Antibody Fv design against a bacterial DUF2958 domain-containing protein

A lone tryptophan marks the binding site on this bacterial DUF2958 domain-containing protein, among loops that mix hydrophobic and acidic side chains. All structures and outcomes here are model predictions, untested by experiment.

Target: MSRLLTEELSRSLPKLRAQERSEDPIVHAIFFFPLSDWKWFVTEGERNGNDVTFFGYVEGFEAELGHFTLSELGGVDIDGFKIERVEDFEPAPLQHCLELHSGRSRTSG

Starting Fv: VH: EVQLVESGGGLVQPGGSLRLSCAASGFTFSDYNFHWVRQAPGKGLEWVAATFPKYDITTYADSVKGRFTISADTSKNTAYLQMNSLRAEDTAVYYCARGDLSSIFLFDYWGQGTLVTVSS VL: DIQMTQSPSSLSASVGDRVTITCRASQSVFNYLAWYQQKPGKAPKLLIYSADRLESGVPSRFSGSRSGTDFTLTISSLQPEDFATYYCQQFYNGATFGQGTKVEIK

Backbone model:
Amino acid sequence: MSRLLTEELSRSLPKLRAQERSEDPIVHAIFFFPLSDWKWFVTEGERNGNDVTFFGYVEGFEAELGHFTLSELGGVDIDGFKIERVEDFEPAPLQHCLELHSGRSRTSG
Amino acid sequence: EVQLVESGGGLVQPGGSLRLSCAASGFTFSDYNFHWVRQAPGKGLEWVAATFPKYDITTYADSVKGRFTISADTSKNTAYLQMNSLRAEDTAVYYCARGDLSSIFLFDYWGQGTLVTVSS
Amino acid sequence: DIQMTQSPSSLSASVGDRVTITCRASQSVFNYLAWYQQKPGKAPKLLIYSADRLESGVPSRFSGSRSGTDFTLTISSLQPEDFATYYCQQFYNGATFGQGTKVEIK
Repeated sequence: MSRLLTEELSRSLPKLRAQERSEDPIVHAIFFFPLSDWKWFVTEGERNGNDVTFFGYVEGFEAELGHFTLSELGGVDIDGFKIERVEDFEPAPLQHCLELHSGRSRTSG
Repeated sequence: EVQLVESGGGLVQPGGSLRLSCAASGFTFSDYNFHWVRQAPGKGLEWVAATFPKYDITTYADSVKGRFTISADTSKNTAYLQMNSLRAEDTAVYYCARGDLSSIFLFDYWGQGTLVTVSS
Repeated sequence: DIQMTQSPSSLSASVGDRVTITCRASQSVFNYLAWYQQKPGKAPKLLIYSADRLESGVPSRFSGSRSGTDFTLTISSLQPEDFATYYCQQFYNGATFGQGTKVEIK
């Protein structure tokens, strides 16, 4: 059981490329790091060996679509602070999620 | 211009105390996290402590836990490092560095440093 | 705890040379690695973040790359102003620096 990838999310999350042609894909989960403005708006995912590869919109050093893995996010532990999942999240289009949850402070290049 | 100006360094005896200040200007203080990174003479860099004013959180390296306290006063745009029970191995140049909210341990600006010498 | 090991500890090179410096993490830090330049008597300056992204204002002769837990800083054509000590730093879990690589100009 992963705190980031619940059984519910695992069943509902579209496979990689399932929303490839959409200009406003559905977000199925939002991950965030409580010490930062980093957010992961997860649109797709599938197992890749012993890991899970996600795709979505990442508000990190820059705001862009990209791939990231469960192991990468799940391994963050800074003095007990970890990457977390927004609870009770209802799937919604990416643009709607950005209006409600986006908090970018670092400029994109 | 972004500026970070450290002050408060000096010579102190083992077991003594010092308080360092890091005055910030040229940017919005609350958009950033503040760090102390030290460098012993002729040695490399060692992260010491961080304050996250937006979240009211502080973190410390194991080598200084219980002895050092980092804080911030947003009204003065200043971060502080209170150093107690100083030891010879704390001798170093202490740099103030900032990280923004999207790169919290990535230090895009550093001050000039202030020298702390712990010697009898 | 994540340890960062740099090599070499020092090197000498001529203006125009291609210089490479390596940094090895004791465990995966993914792409959360930075390179800093420090000139004598000065504070470090950020050069590269996310393993291969240049910080604003950094000359294009600097580049970074990653292969697993091994990271490389490359200076494609060394200039006189590149005389400095270079540090890698992981920022995946906190901040840990390599021990530094001193680059001396012949």

The prefixes H: and L: mark the binder's heavy and light chains, each numbered sequentially, and unprefixed residues belong to the target. Each round mutates the template, the best design so far.

Round 1 tries L:Tyr92Thr + L:Asn93Phe in CDR-L3. The tyrosine hydrogen-bonds to the backbone of Glu72 and Val76, the asparagine to that of Gly75 and Asp77. The variant should bind far less tightly than the template and is dropped. It has no reliable pose, plausibly because threonine is too short for those bonds and a phenylalanine side chain cannot make them.

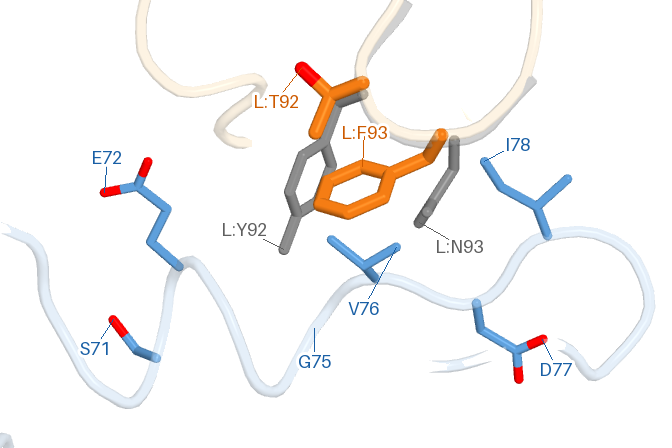
L:Tyr92Thr + L:Asn93Phe overlaid on the template's pose near Glu72 and Asp77, with old side chains gray, new ones orange and target residues blue. The close-ups each come from a single predicted structure, whose polar contacts are dashed; the discussion ignores those that don't recur across predictions.

Round 2 tries L:Arg53Tyr in CDR-L2, where the arginine forms a salt bridge with Glu64. The mutation seems not to matter for predicted binding, and the template stays. The tyrosine finds no lasting partner, so the bridge is probably dispensable.

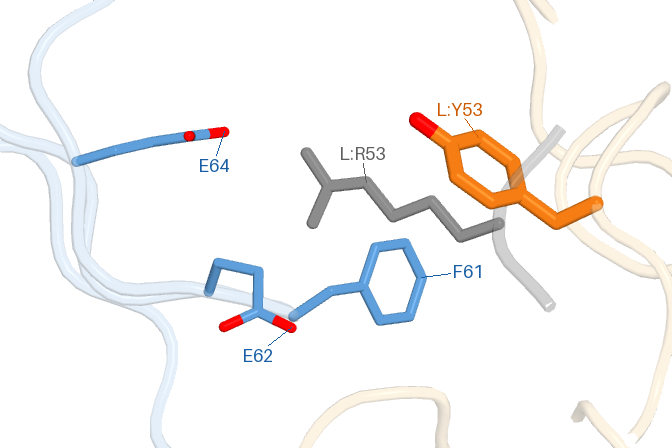
L:Arg53Tyr near Phe61, Glu62 and Glu64.

Round 3 considers H:Ser102Tyr in CDR-H3, where the serine's backbone hydrogen-bonds to Trp38. This tends to improve modelled binding and enters the template. The ring lies against Asp37, Trp38, Glu59 and Gly60. Covering that surface likely outweighs the packing lost between H:Leu101 and Asp37 and between L:Tyr32 and Phe61.

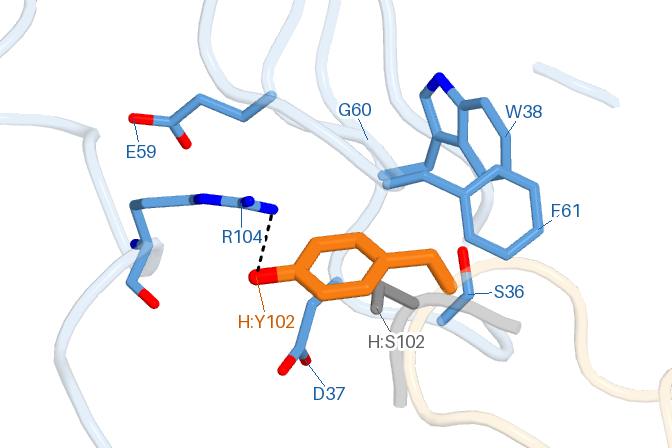
H:Ser102Tyr with Asp37, Trp38, Glu59 and Gly60.

Round 4 tries H:Asp31His + H:Phe52Ile. The CDR-H1 aspartate hydrogen-bonds to Ser108, and the CDR-H2 phenylalanine rests on Leu35. The computed binding outlook is strongly negative, and neither is kept. The model cannot place the variant reliably. Losing either the hydrogen bond or the broad ring over Leu35 could be responsible.

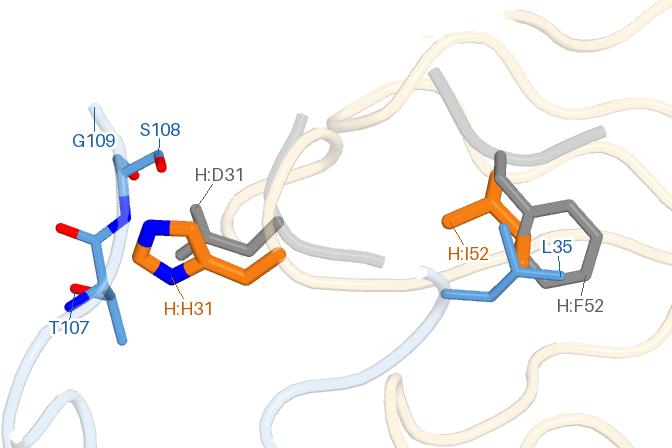
H:Asp31His + H:Phe52Ile overlaid on the template's pose near Leu35 and Ser108.

Round 5 tries H:Lys54Asn + L:Phe30Asn. The CDR-H2 lysine pairs with Asp37, and the CDR-L1 phenylalanine leans on Glu72. With both in the binder, predicted affinity falls sharply, so the template stands. No dependable pose emerges. Asparagine offers neither a charge nor a large nonpolar face, and either loss may count.

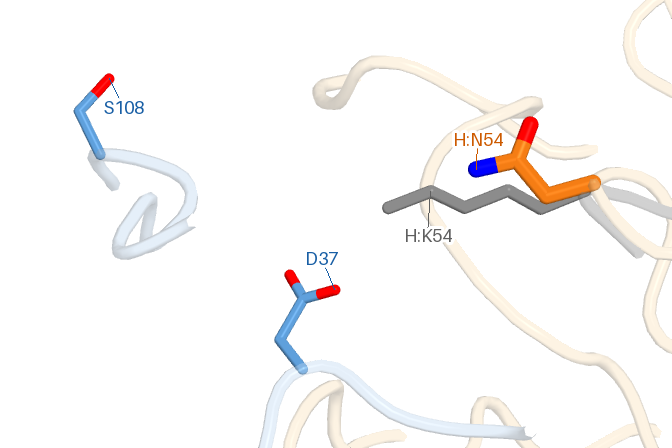
H:Lys54Asn with Asp37 and Ser108.

Round 6 tries H:Asp31His + H:Thr59Lys, changing the partner of Ser108 and a CDR-H2 threonine that touches Asp79. In their presence, modelled binding appears greatly diminished, and both are discarded. Lysine might seem suited to Asp79, but the pose is too uncertain to show a pairing or separate the two effects.

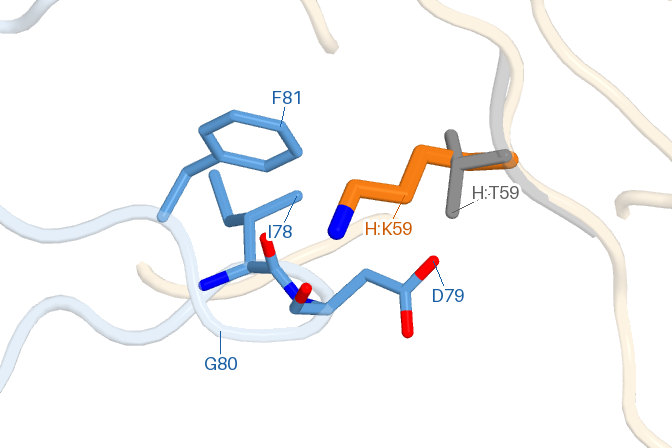
H:Thr59Lys overlaid on the template's pose near Asp79 and Phe81.

Round 7 tries H:Asp31Lys alone, reversing the charge beside Ser108. The variant is expected to bind far less tightly and is dropped. Although no pose is trustworthy, this isolates the position: the aspartate's hydrogen bond, charge or short reach apparently matters in this template.

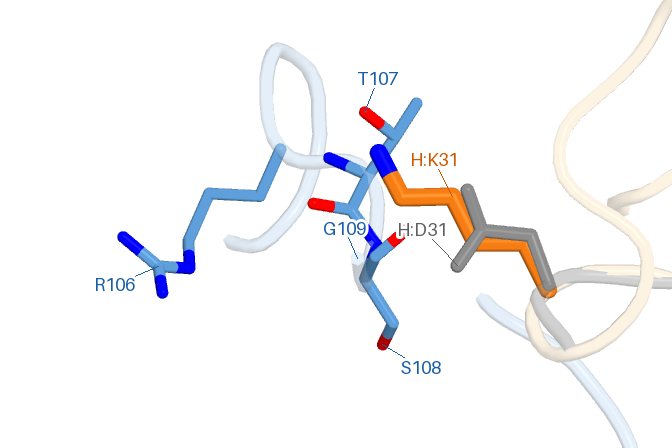
H:Asp31Lys overlaid on the template's pose near Arg106 and Ser108.

Round 8 tries H:Ser103Leu + L:Gly94His. The CDR-H3 serine sits against Phe61, and the CDR-L3 glycine grazes Ile78. The pair seems to hurt predicted binding badly and is not kept. Both add bulk, but without a settled pose, crowding is only a guess.

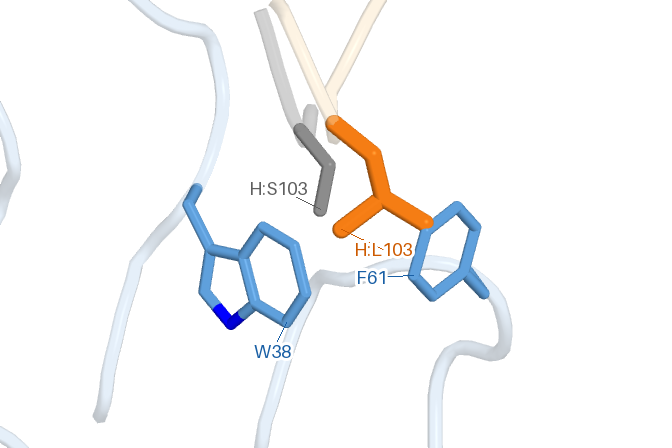
H:Ser103Leu overlaid on the template's pose near Trp38 and Phe61.

Round 9 considers H:Ser30Asn + H:Asp31Ser, where the old serine brushes Ser108 and the aspartate bonds to it. This tends to worsen computed binding greatly, leaving the template unchanged. The pose is again unresolved. Every replacement of H:Asp31 has come with a large loss, making it the likelier cause.

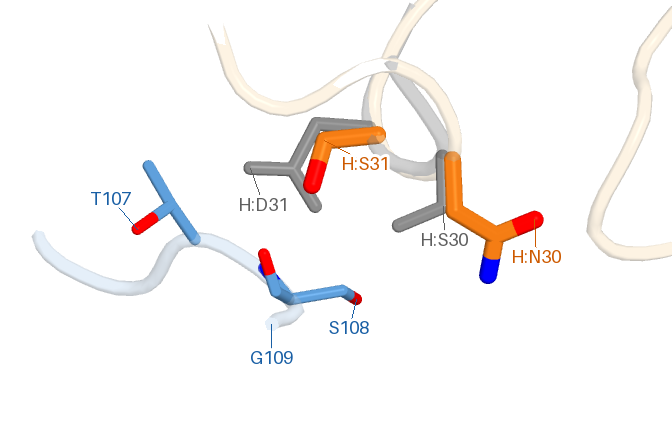
H:Ser30Asn + H:Asp31Ser overlaid on the template's pose near Ser108.

Round 10 tries H:Tyr102Ile + H:Ser103Tyr. The old tyrosine covers Asp37, Trp38, Glu59 and Gly60, and the serine meets Phe61. The predicted outlook is neutral, and the template stays. The isoleucine keeps most of that patch and the new tyrosine reaches Trp38 and Phe61, but H:Leu106 and L:Phe91 lose touch with Phe61. Gains and losses may cancel.

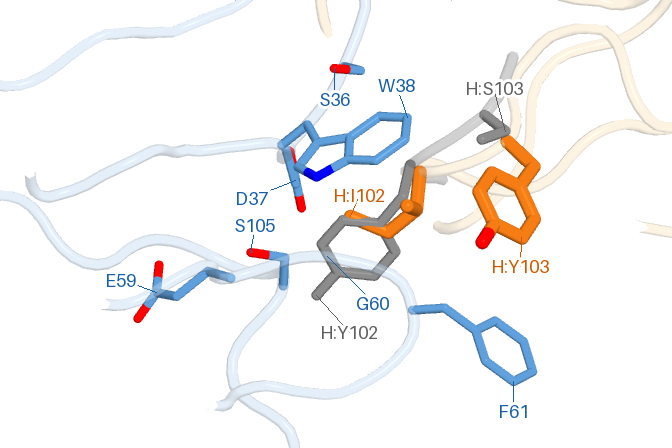
H:Tyr102Ile + H:Ser103Tyr with Asp37, Trp38 and Phe61.

Round 11 tries H:Leu101Ile + H:Ser103Gly in CDR-H3. The leucine bonds backbone to backbone with Asp37, and the serine contacts Phe61. With these in the binder, predicted affinity rises, and both join the template. The isoleucine keeps the bond and adds packing against Asp37. The glycine only skims Phe61, while H:Tyr102 gains contact with that ring and a backbone hydrogen bond to Trp38. The loop may settle more closely, through either mutation or both.

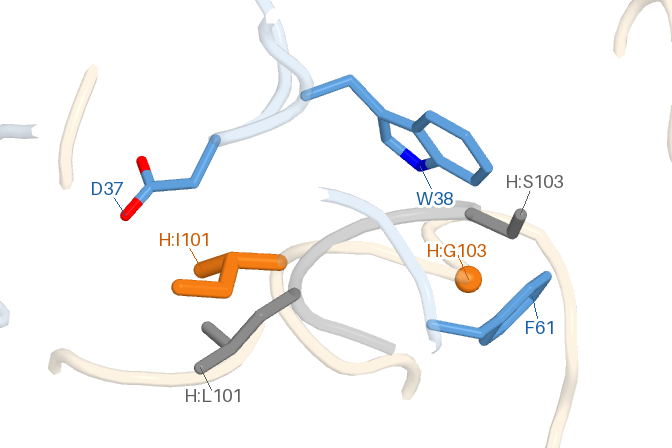
H:Leu101Ile + H:Ser103Gly with Asp37, Trp38 and Phe61.

Round 12 tries H:Tyr55Arg + H:Ile57Val in CDR-H2. The tyrosine lies along Pro34, Leu35 and Ser36, hydrogen-bonding to Asp37 and the Ser36 backbone, while the isoleucine touches Leu35 and Phe81. With both mutations present, modelled binding appears enhanced, and they are carried forward. The arginine keeps the Ser36 bond and takes over the Asp37 salt bridge from H:Lys54, and the valine retains both hydrophobic contacts. Combining packing and charge in one side chain may help, though the valine could also contribute.

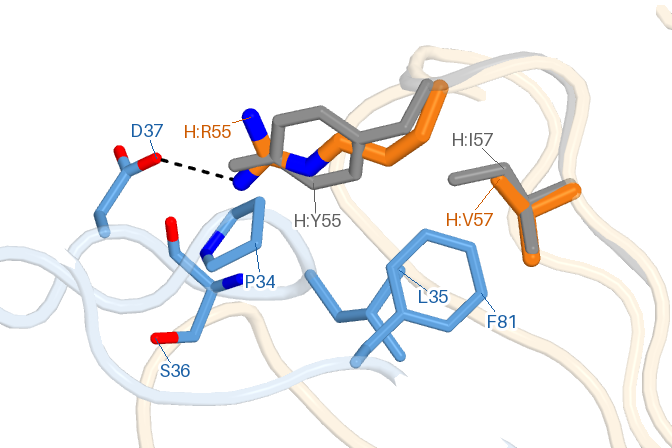
H:Tyr55Arg + H:Ile57Val with Leu35, Ser36, Asp37 and Phe81.

Round 13 tries H:Tyr102Asn + L:Gly94Tyr. The tyrosine now spans the Trp38 and Phe61 loops and bonds to Arg104, while the glycine hardly reaches Ile78. The variant should bind about as well as the template, which stays. The asparagine bonds to the backbone of Asp37, Trp38 and Gly60, and the new tyrosine covers Ile78 and bonds to Asp79. These gains perhaps offset losing the old ring and the hold of H:Ile101 on Asp37.

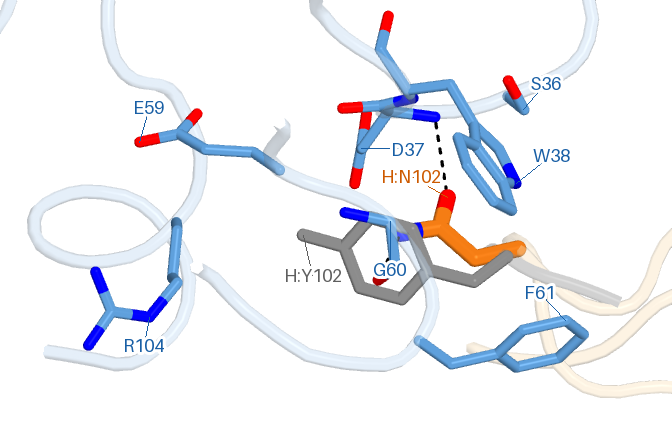
H:Tyr102Asn with Asp37, Trp38, Gly60 and Arg104.

Round 14 tries H:Thr59Ser + H:Phe105Ile. The threonine touches Asp79, and the CDR-H3 phenylalanine rests on Ile78. The pair seems to hurt predicted binding and is dropped. Both smaller residues keep their partners, but H:Ile104 trades Leu35 for Ile78, and L:Asn93 loses its Gly75 bond and Val76 contact. Reduced bulk may let these neighbours slip.

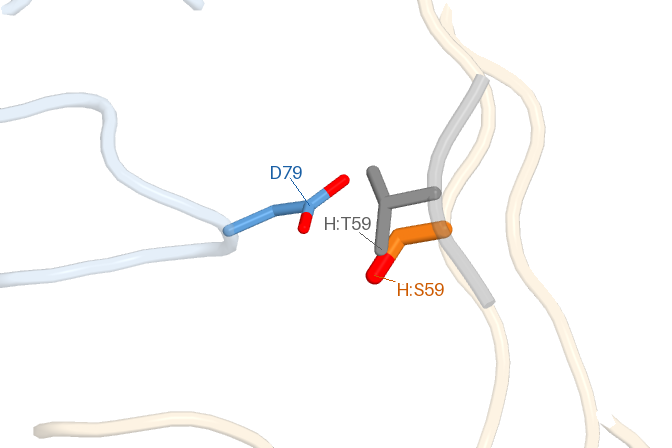
H:Thr59Ser beside Asp79.

Round 15 considers H:Val57Leu + L:Asn93Tyr. The valine meets Leu35 and Phe81, and the asparagine bonds to the backbone of Gly75 and Asp77. This tends to worsen modelled binding severely and is not kept. The leucine preserves its contacts, whereas the tyrosine merely grazes Gly75 and Asp77, so the lost hydrogen bonds are the likelier cause.

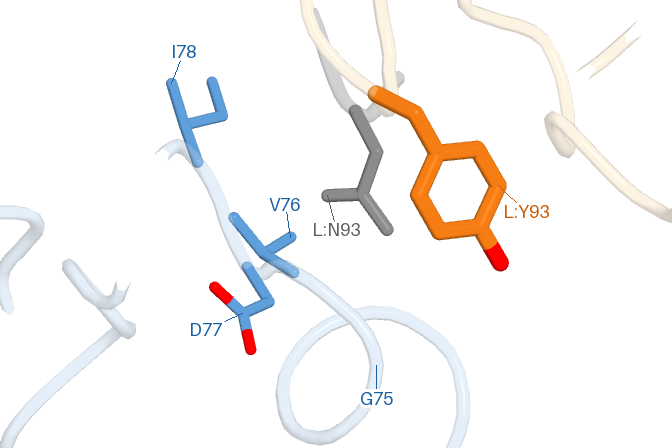
L:Asn93Tyr with Gly75, Val76 and Asp77.

Round 16 tries L:Phe30Gly, where the ring lies against Glu72. The computed outlook is negative, and the template stands. Glycine makes no persistent contact, suggesting that the ring's packing is useful even against an acidic residue.

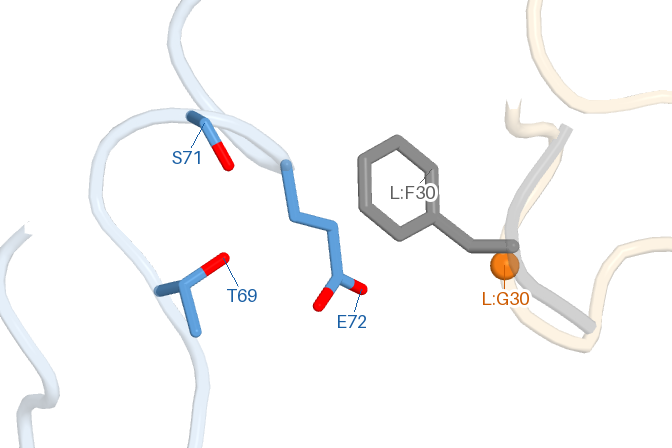
L:Phe30Gly near Thr69, Ser71 and Glu72.

The best design is the round 12 template, carrying H:Tyr55Arg + H:Ile57Val + H:Leu101Ile + H:Ser102Tyr + H:Ser103Gly. It is predicted to bind far better than the start, with a confidently modelled interface.

Final Fv: VH: EVQLVESGGGLVQPGGSLRLSCAASGFTFSDYNFHWVRQAPGKGLEWVAATFPKRDVTTYADSVKGRFTISADTSKNTAYLQMNSLRAEDTAVYYCARGDIYGIFLFDYWGQGTLVTVSS VL: DIQMTQSPSSLSASVGDRVTITCRASQSVFNYLAWYQQKPGKAPKLLIYSADRLESGVPSRFSGSRSGTDFTLTISSLQPEDFATYYCQQFYNGATFGQGTKVEIK

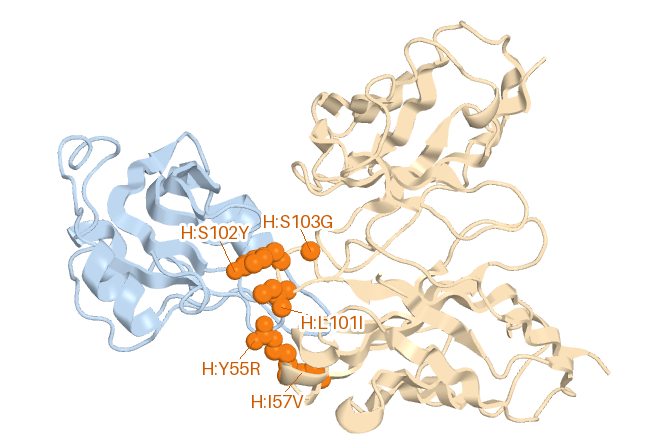
The final complex, with the target pale blue, the binder pale orange and mutated side chains as orange spheres.

The predictions favor a heavy chain that grips the loop from Phe33 to Trp38. Hydrophobic H:Phe52, H:Val57 and H:Ile104 surround Leu35, while Asp37 receives a positive charge from H:Arg55 and a backbone bond from H:Ile101. Tyrosine at H:102 is the only gain traced to a single mutation, and it sits well beside glycine at H:103. Isoleucine or asparagine at H:102 roughly matches it when paired with a new tyrosine elsewhere.

On the light chain, they favor an aromatic L:Phe30 against Glu72, with L:Tyr92 and L:Asn93 hydrogen-bonding to the target backbone, while the salt bridge at L:53 looks optional. They argue against replacing H:Asp31, although its Ser108 bond is not among the final design's main contacts. On the less certain evidence of paired mutations, they also disfavor removing the CDR-L3 hydrogen bonds or shrinking the rings at H:52 and H:105.